The target was pseudo histidine-containing phosphotransfer protein 6, from Magnoliopsida.

Target sequence: MLGLGVDRLQADINRLLASLFHQGVLDEQFLQLQQLQDETSPNFVYDVINIYFDESEKLLRNLRLLLMDREFSDYKKIGLHLNQLVGSSSSIGARRVRNVCVAFRSASELSNRPGCLRGLEVVEHEYHYLKNMMHELFQLEQQRILAAGVRYPM

Starting binder: EDEDEDEDEKEFARIERKIRRMRKVASNLSDPNEFKSFFELVIRVFADDEEEKEIMEEEFEEFLEEFEE

The two are predicted to dock like this:
């Protein structure tokens, strides 16, 4: 009876997720990741995704620094960072970020500096889109939890 | 009712269940780099303490060696 707000929030969550899958931002691996969350690990997905964001931002910062050095571009190190981004993005089902990282890595294998600069710009765009959408998803989830009720002592 | 349940045996069974669940999810990944990235991310959250983490890391390294062969 008093669950209409919760039901609406759940519908908004489901709609956002469906949109992210339709756009290809997320793939089925994200659903597999969700299956590891249970009452013994109730914040599992949230915690894993935040670790992914912290690590990804370090990697992206390093990639930008490596490419801003006009006199020396260490393409081997650029490739190592991109391998990490590809692996971690695949692990959480971040399909679009993974795909643009793969394309960026191909440019780095050819020592193609203009291609790498474009690749970094595309990866940063896709990464920030994902982060904003996941932030919105987690905010809706928090609102749903709060709306599920506050138990007063009797 | 004659089975004595050792608390260590219950804890080990719980850890093994977590490991099996992780391996099932990881089986959908297509290469060793993805397996490694998945386990590194997930173990940091899934392990309840350092002992579980070490056990999970050891099981992962053994699994990775089998996959590479």
């Amino acid at each position: 009876m008093l669950g209409l707000g919760v039901d609406r929030l759940q519908a908004d969550i489901n709609r956002l997720l469906a949109s992210l899958f339709h756009q290809g931002v997320l793939d089925e691996q994200f659903l597999q990741l969700q299956q590891l969350q249970d009452e013994t690990s109730p914040n599992f997905v949230y915690d894993v995704i935040n670790i992914y964001f912290d690590e990804s931002e370090k990697l992206l910062r390093n990639l930008r620094l490596l490419l801003m050095d006009r006199e020396f571009s260490d393409y081997k190190k650029i490739g190592l960072h991109l391998n990490q981004l590809v692996g971690s993005s695949s692990s959480i089902g971040a399909r679009r970020v993974r795909n643009v990282c793969v394309a960026f890595r191909s440019a780095s294998e050819l020592s193609n500096r203009p291609g790498c600069l474009r690749g970094l710009e595309v990866v940063e765009h896709e990464y920030h889109y994902l982060k904003n959408m996941m932030h919105e998803l987690f905010q809706l989830e928090q609102q749903r939890i709060l709306a599920a009720g506050v138990r007063y002592p009797m | 009712e004659d089975e004595d349940e050792d608390e260590d045996e219950k804890e080990f069974a719980r850890i093994e269940r977590k490991i099996r669940r992780m391996r099932k999810v990881a089986s959908n990944l297509s290469d060793p780099n993805e397996f490694k990235s998945f386990f590194e991310l997930v173990i940091r959250v899934f392990a309840d303490d350092e002992e579980e983490k070490e056990i999970m890391e050891e099981e992962f390294e053994e699994f990775l060696e089998e996959f590479e062969e």

Nothing here was measured at the bench: every structure and every effect on binding is a computational prediction.

The first variant combined V25A, L41Y and F46L, and was expected to bind better than the starting design. The binder's Leu41, on helix 2, had rested against the target's Ile51 and Ser88; tyrosine kept that footing and extended it to Val48, Tyr52 and Glu55, a mixed surface that plausibly suited a ring with a polar tip. On binder helix 1, Ala25 stayed against the target's Gln32 and Leu36 and added a backbone hydrogen bond to Gln29. Leu46 held the target's Phe44 but gave up Leu36, and the binder's Glu34 lost its salt bridge to Arg98. No single swap could be credited, and all three went forward as the reference.

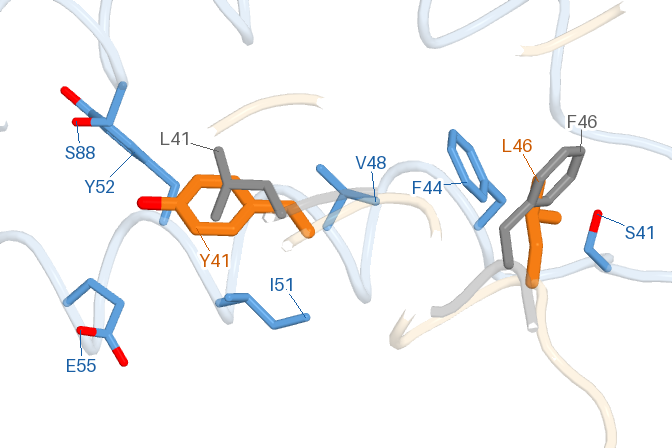
L41Y and F46L near the target's Phe44, Val48, Ile51, Tyr52, Glu55 and Ser88, with old side chains gray, new ones orange and target residues blue. These views use one predicted model apiece and draw its polar contacts as dashes; the discussion ignores those that don't recur across predictions.

With V45M, the binder was predicted to engage the target far less readily than the reference did. On helix 2, methionine met the same target residues as valine had, Phe44, Asp47 and Val48, but the binder's neighbouring Val42 came away from Phe44. I would infer that the longer, more flexible side chain fitted this spot poorly, though the contacts changed little for so large a drop.

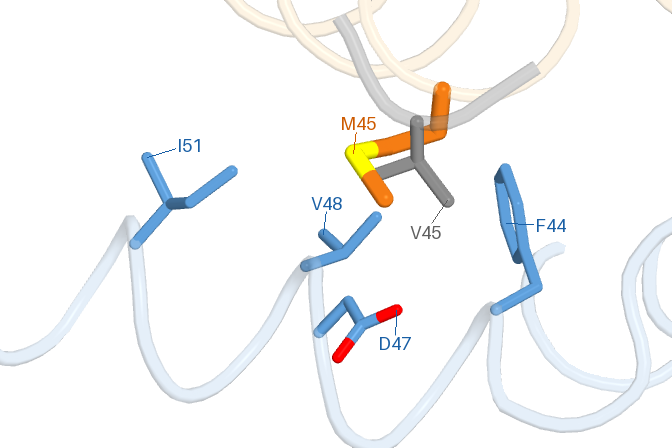
V45M beside the target's Phe44, Asp47, Val48 and Ile51.

Under N33D, the modelled interface was about as strong as the reference's. Asparagine and aspartate alike only grazed the target's Asn83 and Gly87 from helix 2, so the new negative charge apparently had little to act on. A salt bridge appeared between the binder's Arg44 and the target's Glu55 without evident benefit, and the reference stood.

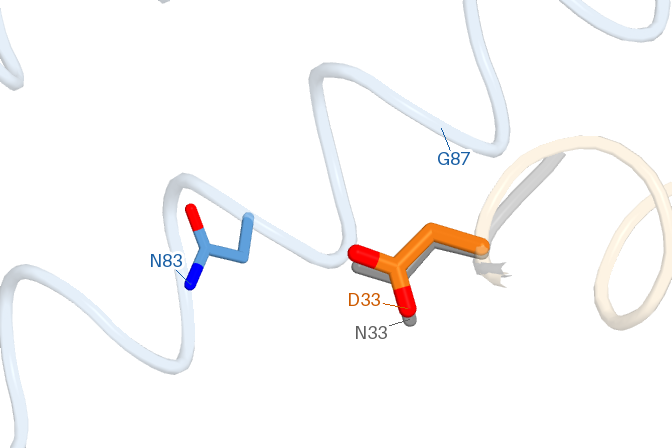
N33D with the target's Asn83 and Gly87.

Introducing F38G sharply reduced predicted affinity. The binder's Phe38, on helix 2, had lain against the target's Ser91, whereas glycine offered only a backbone hydrogen bond to it. The binder's Ala25, Leu29 and Ser37 also lost contact with the target's Gln32, Ser91 and Ser88, respectively, and new salt bridges to Arg98 and Glu55 did not compensate. The ring probably helped seat this whole region, and glycine is also a poor helix former.

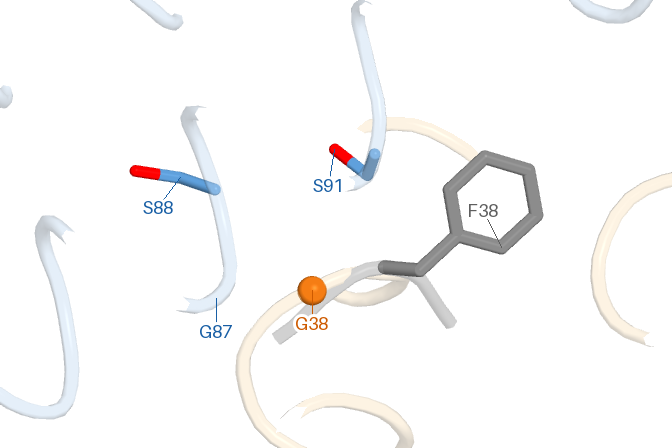
F38G near the target's Gly87, Ser88 and Ser91, with the old binder laid onto the new pose.

For the V42F variant, binding was expected to fall far below that of the reference. Like the valine before it on helix 2, phenylalanine touched the target's Leu36 and Phe44, so it added bulk without finding a new partner. An aromatic ring might look attractive beside those hydrophobic residues, but the likeliest reading was that there was too little room for one.

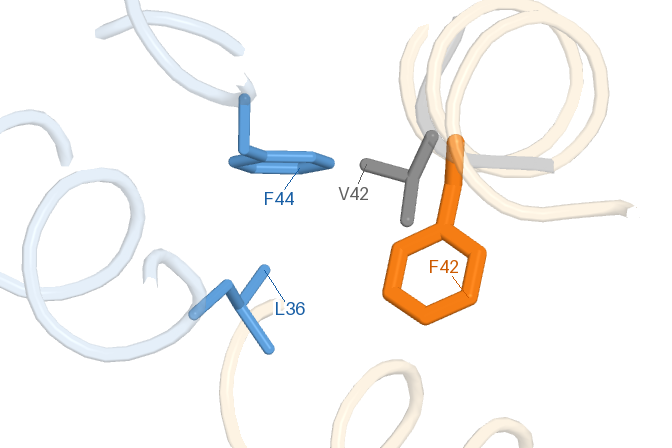
V42F with the target's Leu36 and Phe44.

Carrying L29I, N33L and F38E together, the binder was predicted to bind much less readily, and it could no longer be placed on the target with confidence. In the reference, Leu29, in the loop between helices 1 and 2, had contacted the target's Gln29 and Ser91, Asn33 had been marginal, and Phe38 had covered Ser91. Replacing that ring with a charge was a reasonable suspect given the glycine result, but the swaps could not be separated.

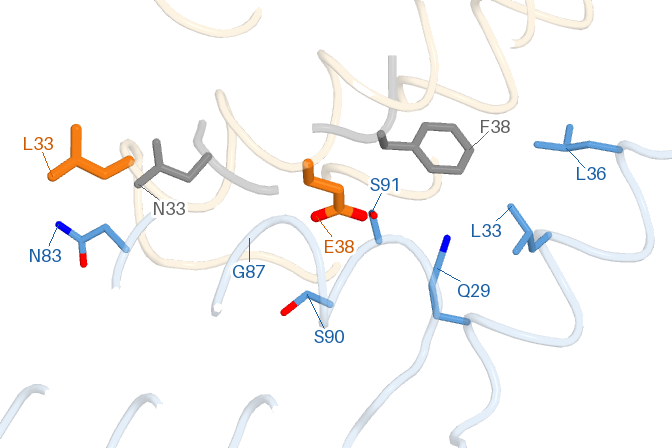
F38E and N33L with the target's Gln29, Leu33, Leu36, Asn83, Gly87, Ser90 and Ser91.

Under K24M, L29F and R44N, the computed interface became much weaker. Met24, on binder helix 1, merely brushed the target's Gln32, as lysine had. Phe29 kept leucine's contacts with the target's Gln29 and Ser91, although the binder's Ala25 slipped off Gln32. On helix 2, Arg44 had leaned on the target's Ile51, and the shorter asparagine found no lasting partner. Either lost reach at 44 or extra bulk in the loop could have contributed.

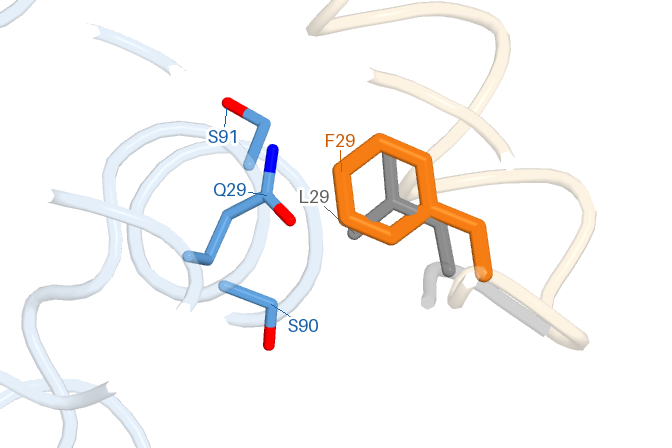
L29F with the target's Gln29, Ser90 and Ser91.

Incorporating L46K left predicted affinity about where it was. The binder's Leu46 had touched only the target's Phe44. Lysine kept that contact, lay along Leu36 and Ser41, hydrogen bonded to Ser41 and the Leu36 backbone, and formed a salt bridge with Asp38. That looked impressive, but polar groups must shed water to pair up, which may have cancelled the gain. The reference kept leucine.

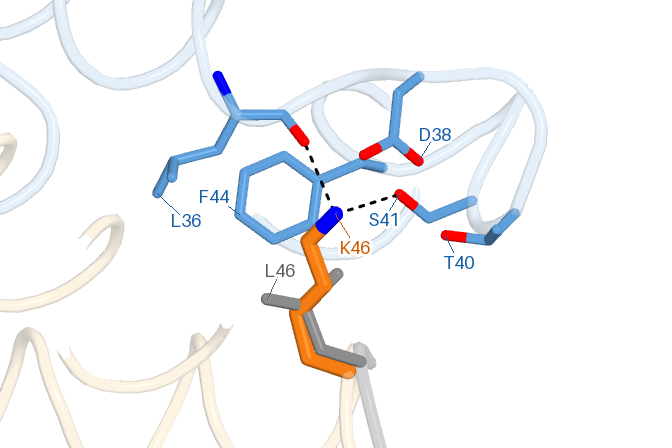
L46K among the target's Leu36, Asp38, Thr40, Ser41 and Phe44.

The V45A variant was expected to bind less well than the reference. Alanine still reached the target's Phe44 but lost valine's contacts with Asp47 and Val48, and the binder's Arg21 dropped its hydrogen bond to the target's Gln35 backbone. Taken with the methionine result, this suggested that valine filled the space well in this pose, with alanine too small to cover it.

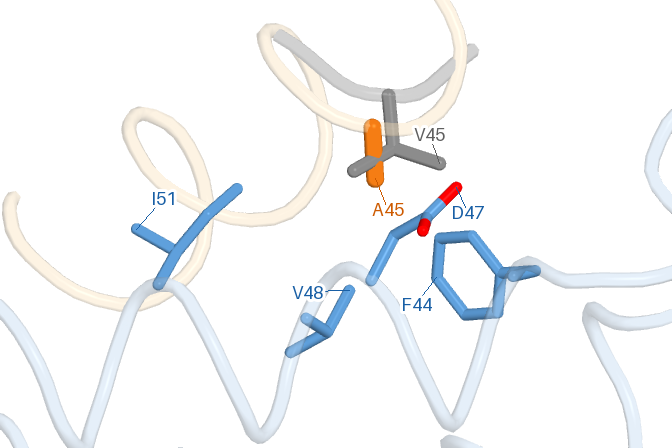
V45A beside the target's Phe44, Asp47, Val48 and Ile51.

With R21K, A25I and V45Y, the binder was predicted to bind about as before, though in a shifted pose. On helix 1, Lys21 kept arginine's salt bridge to the target's Asp38 and hydrogen bond to the Leu36 backbone, lost the bond to Gln35, and gained Ser41 and Phe44. Ile25 left the target's Gln32 and reached Leu33, Phe44 and Ser91. Tyr45 gave up Phe44 and Val48 to lie on Asp47 and Ile51, while the binder's Glu34 lost its hydrogen bond to Ser90. A large residue was thus tolerated at 45 in this company, perhaps because the binder moved. None of these swaps was kept.

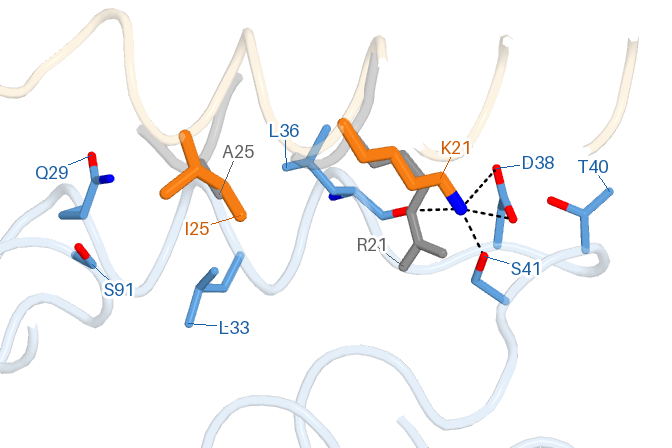
R21K and A25I near the target's Gln29, Leu33, Leu36, Asp38, Ser41 and Ser91, with the old binder laid onto the new pose.

Under F38Y, Y41V and L46I, all on helix 2, the modelled interface became weaker. Tyr38 lay on the target's Ser91 as phenylalanine had. Val41 retained Val48 and Ile51 but fell short of Tyr52, Glu55 and Ser88, and Ile46 only skimmed Ser41 and Phe44, loosening leucine's hold on the latter. The result was consistent with a large ring being useful at 41, without isolating it.

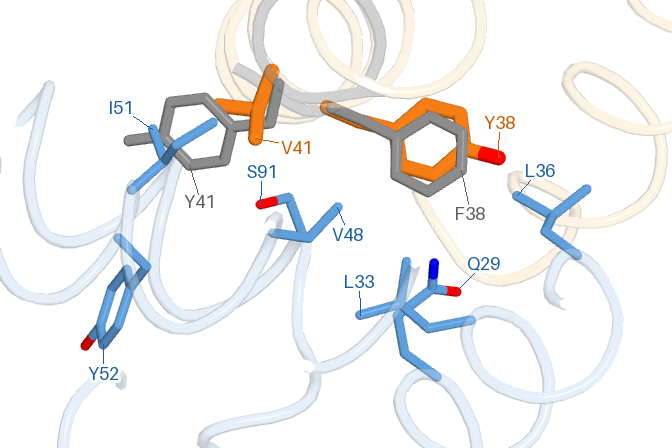
Y41V and F38Y with the target's Leu33, Leu36, Val48, Ile51, Tyr52 and Ser91.

Combining R17I, E34D and F38Q greatly reduced predicted affinity and left the binder without a reliable placement. Arg17, on helix 1, had made no persistent contact with the target. Glu34, on helix 2, had rested on the target's Gly87 and Ser90 and hydrogen bonded to the latter, which a shorter aspartate might struggle to do. Glutamine again put a polar side chain in place of the Phe38 ring, though the blame could not be assigned to one swap.

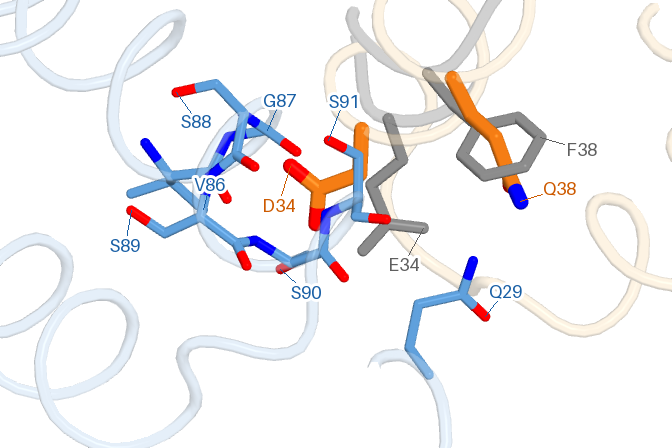
F38Q and E34D near the target's Gln29 and Val86 through Ser91, with the variant laid onto the earlier design's pose.

In the V42S variant, binding was expected to improve on the reference. Serine kept valine's contact with the target's Phe44 and released Leu36, which the binder's Phe38 now reached. Since phenylalanine at 42 had done so badly, I would infer that a small side chain let helix 2 settle more comfortably. The salt bridge from the binder's Arg44 to Glu55 also formed, but it had appeared in level and losing variants too, making it a weak explanation. This variant became the reference.

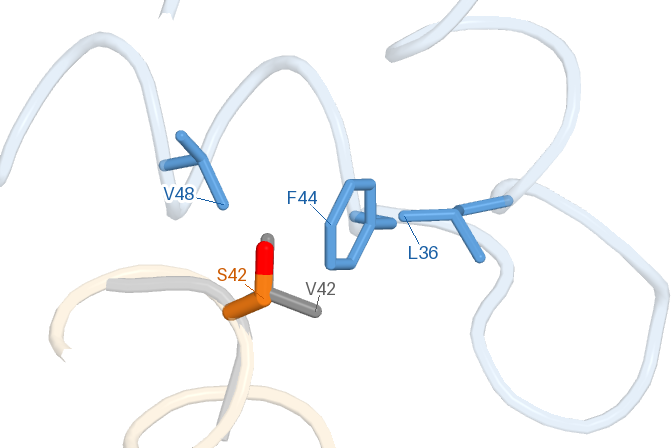
V42S with the target's Leu36, Phe44 and Val48.

With N28S, the binder was predicted to engage the target much as the new reference did. Asn28, in the binder's loop, had made only glancing contact with the target's Gln29 and Gln32, and serine just grazed Gln29. Exchanging one small polar residue for another at the rim seemed to matter little, and asparagine stayed.

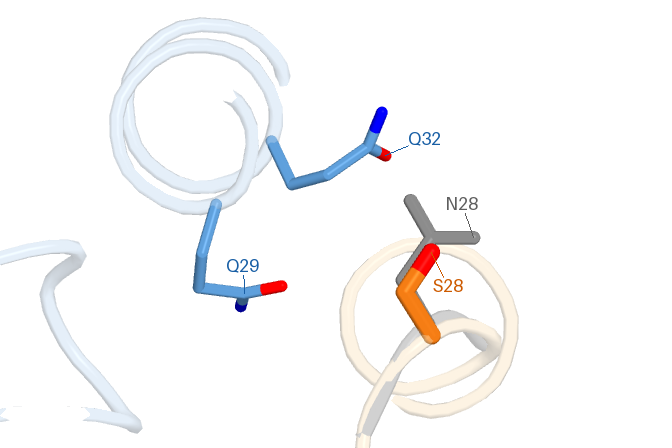
N28S near the target's Gln29 and Gln32.

Under M56A, the computed interface became weaker. Neither methionine nor alanine at this position on binder helix 3 touched the target consistently, so the contacts did not explain the loss. Methionine may have supported the binder's own fold, but that was conjecture.

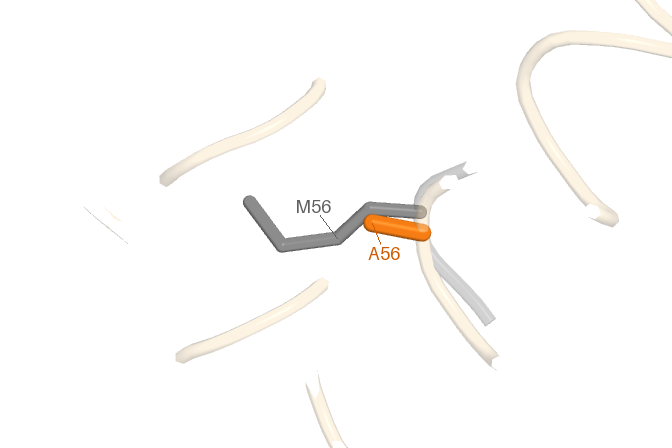
M56A in the binder, with no target residue close enough to be drawn.

Introducing L29H cut predicted affinity steeply. Histidine kept leucine's contact with the target's Gln29 but lost Ser91. The binder's Ala25 also lost its backbone hydrogen bond to Gln29 and its contact with Leu36, and Glu34 left Gly87 while regaining its salt bridge to Arg98. As a lone swap, this suggested that leucine's shape and nonpolar character helped seat the loop and its neighbours.

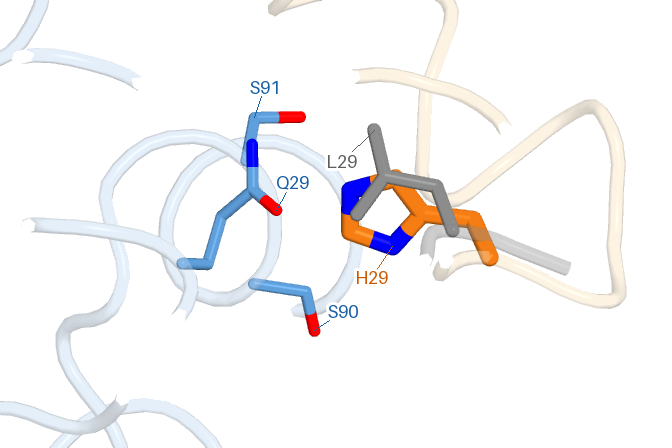
L29H with the target's Gln29, Ser90 and Ser91.

The best design overall carried V25A, L41Y, V42S and F46L. It was predicted to bind far better than the starting design, with a confidently modelled interface.

Final binder: EDEDEDEDEKEFARIERKIRRMRKAASNLSDPNEFKSFFEYSIRVLADDEEEKEIMEEEFEEFLEEFEE

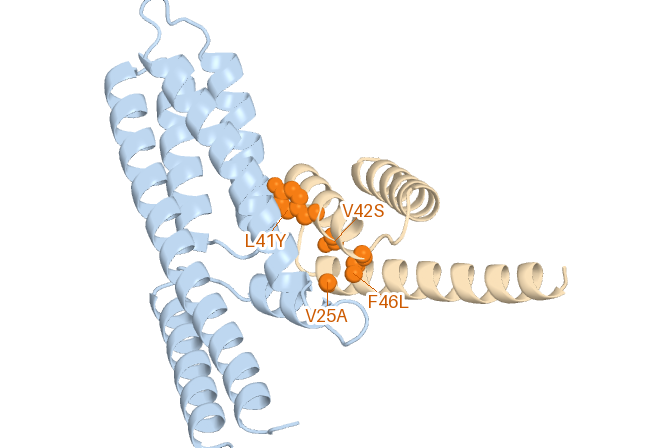
The final complex, with the target pale blue, the binder pale orange and side chains that differ from the start as orange spheres.

For this target, the predictions favored a close fit along binder helix 2 and the preceding loop. The clearest preferences were for leucine at 29, against the target's Gln29 and Ser91; phenylalanine at 38, finally touching Leu33, Leu36 and Ser91; a small residue such as serine at 42, beside Phe44; and valine at 45, on Phe44, Asp47 and Val48. Tyrosine at 41, spanning the target's Val48, Ile51, Tyr52, Glu55 and Ser88, and alanine at 25 also appeared suitable, though neither was tested alone. Around these, the best design kept Arg21 paired with the target's Asp38, Glu34 hydrogen bonded to Ser90, and Arg44 against Ile51 and Glu55. Binder positions 28, 33 and 46 tolerated the single swaps tried.

The predictions argued against stripping the ring from 38, putting histidine at 29, enlarging 42, changing 45 alone to methionine or alanine, or trimming Met56 just because it lay away from the target. Extra salt bridges and hydrogen bonds were no dependable guide to stronger predicted binding; side chains that suited the available space seemed to count for more.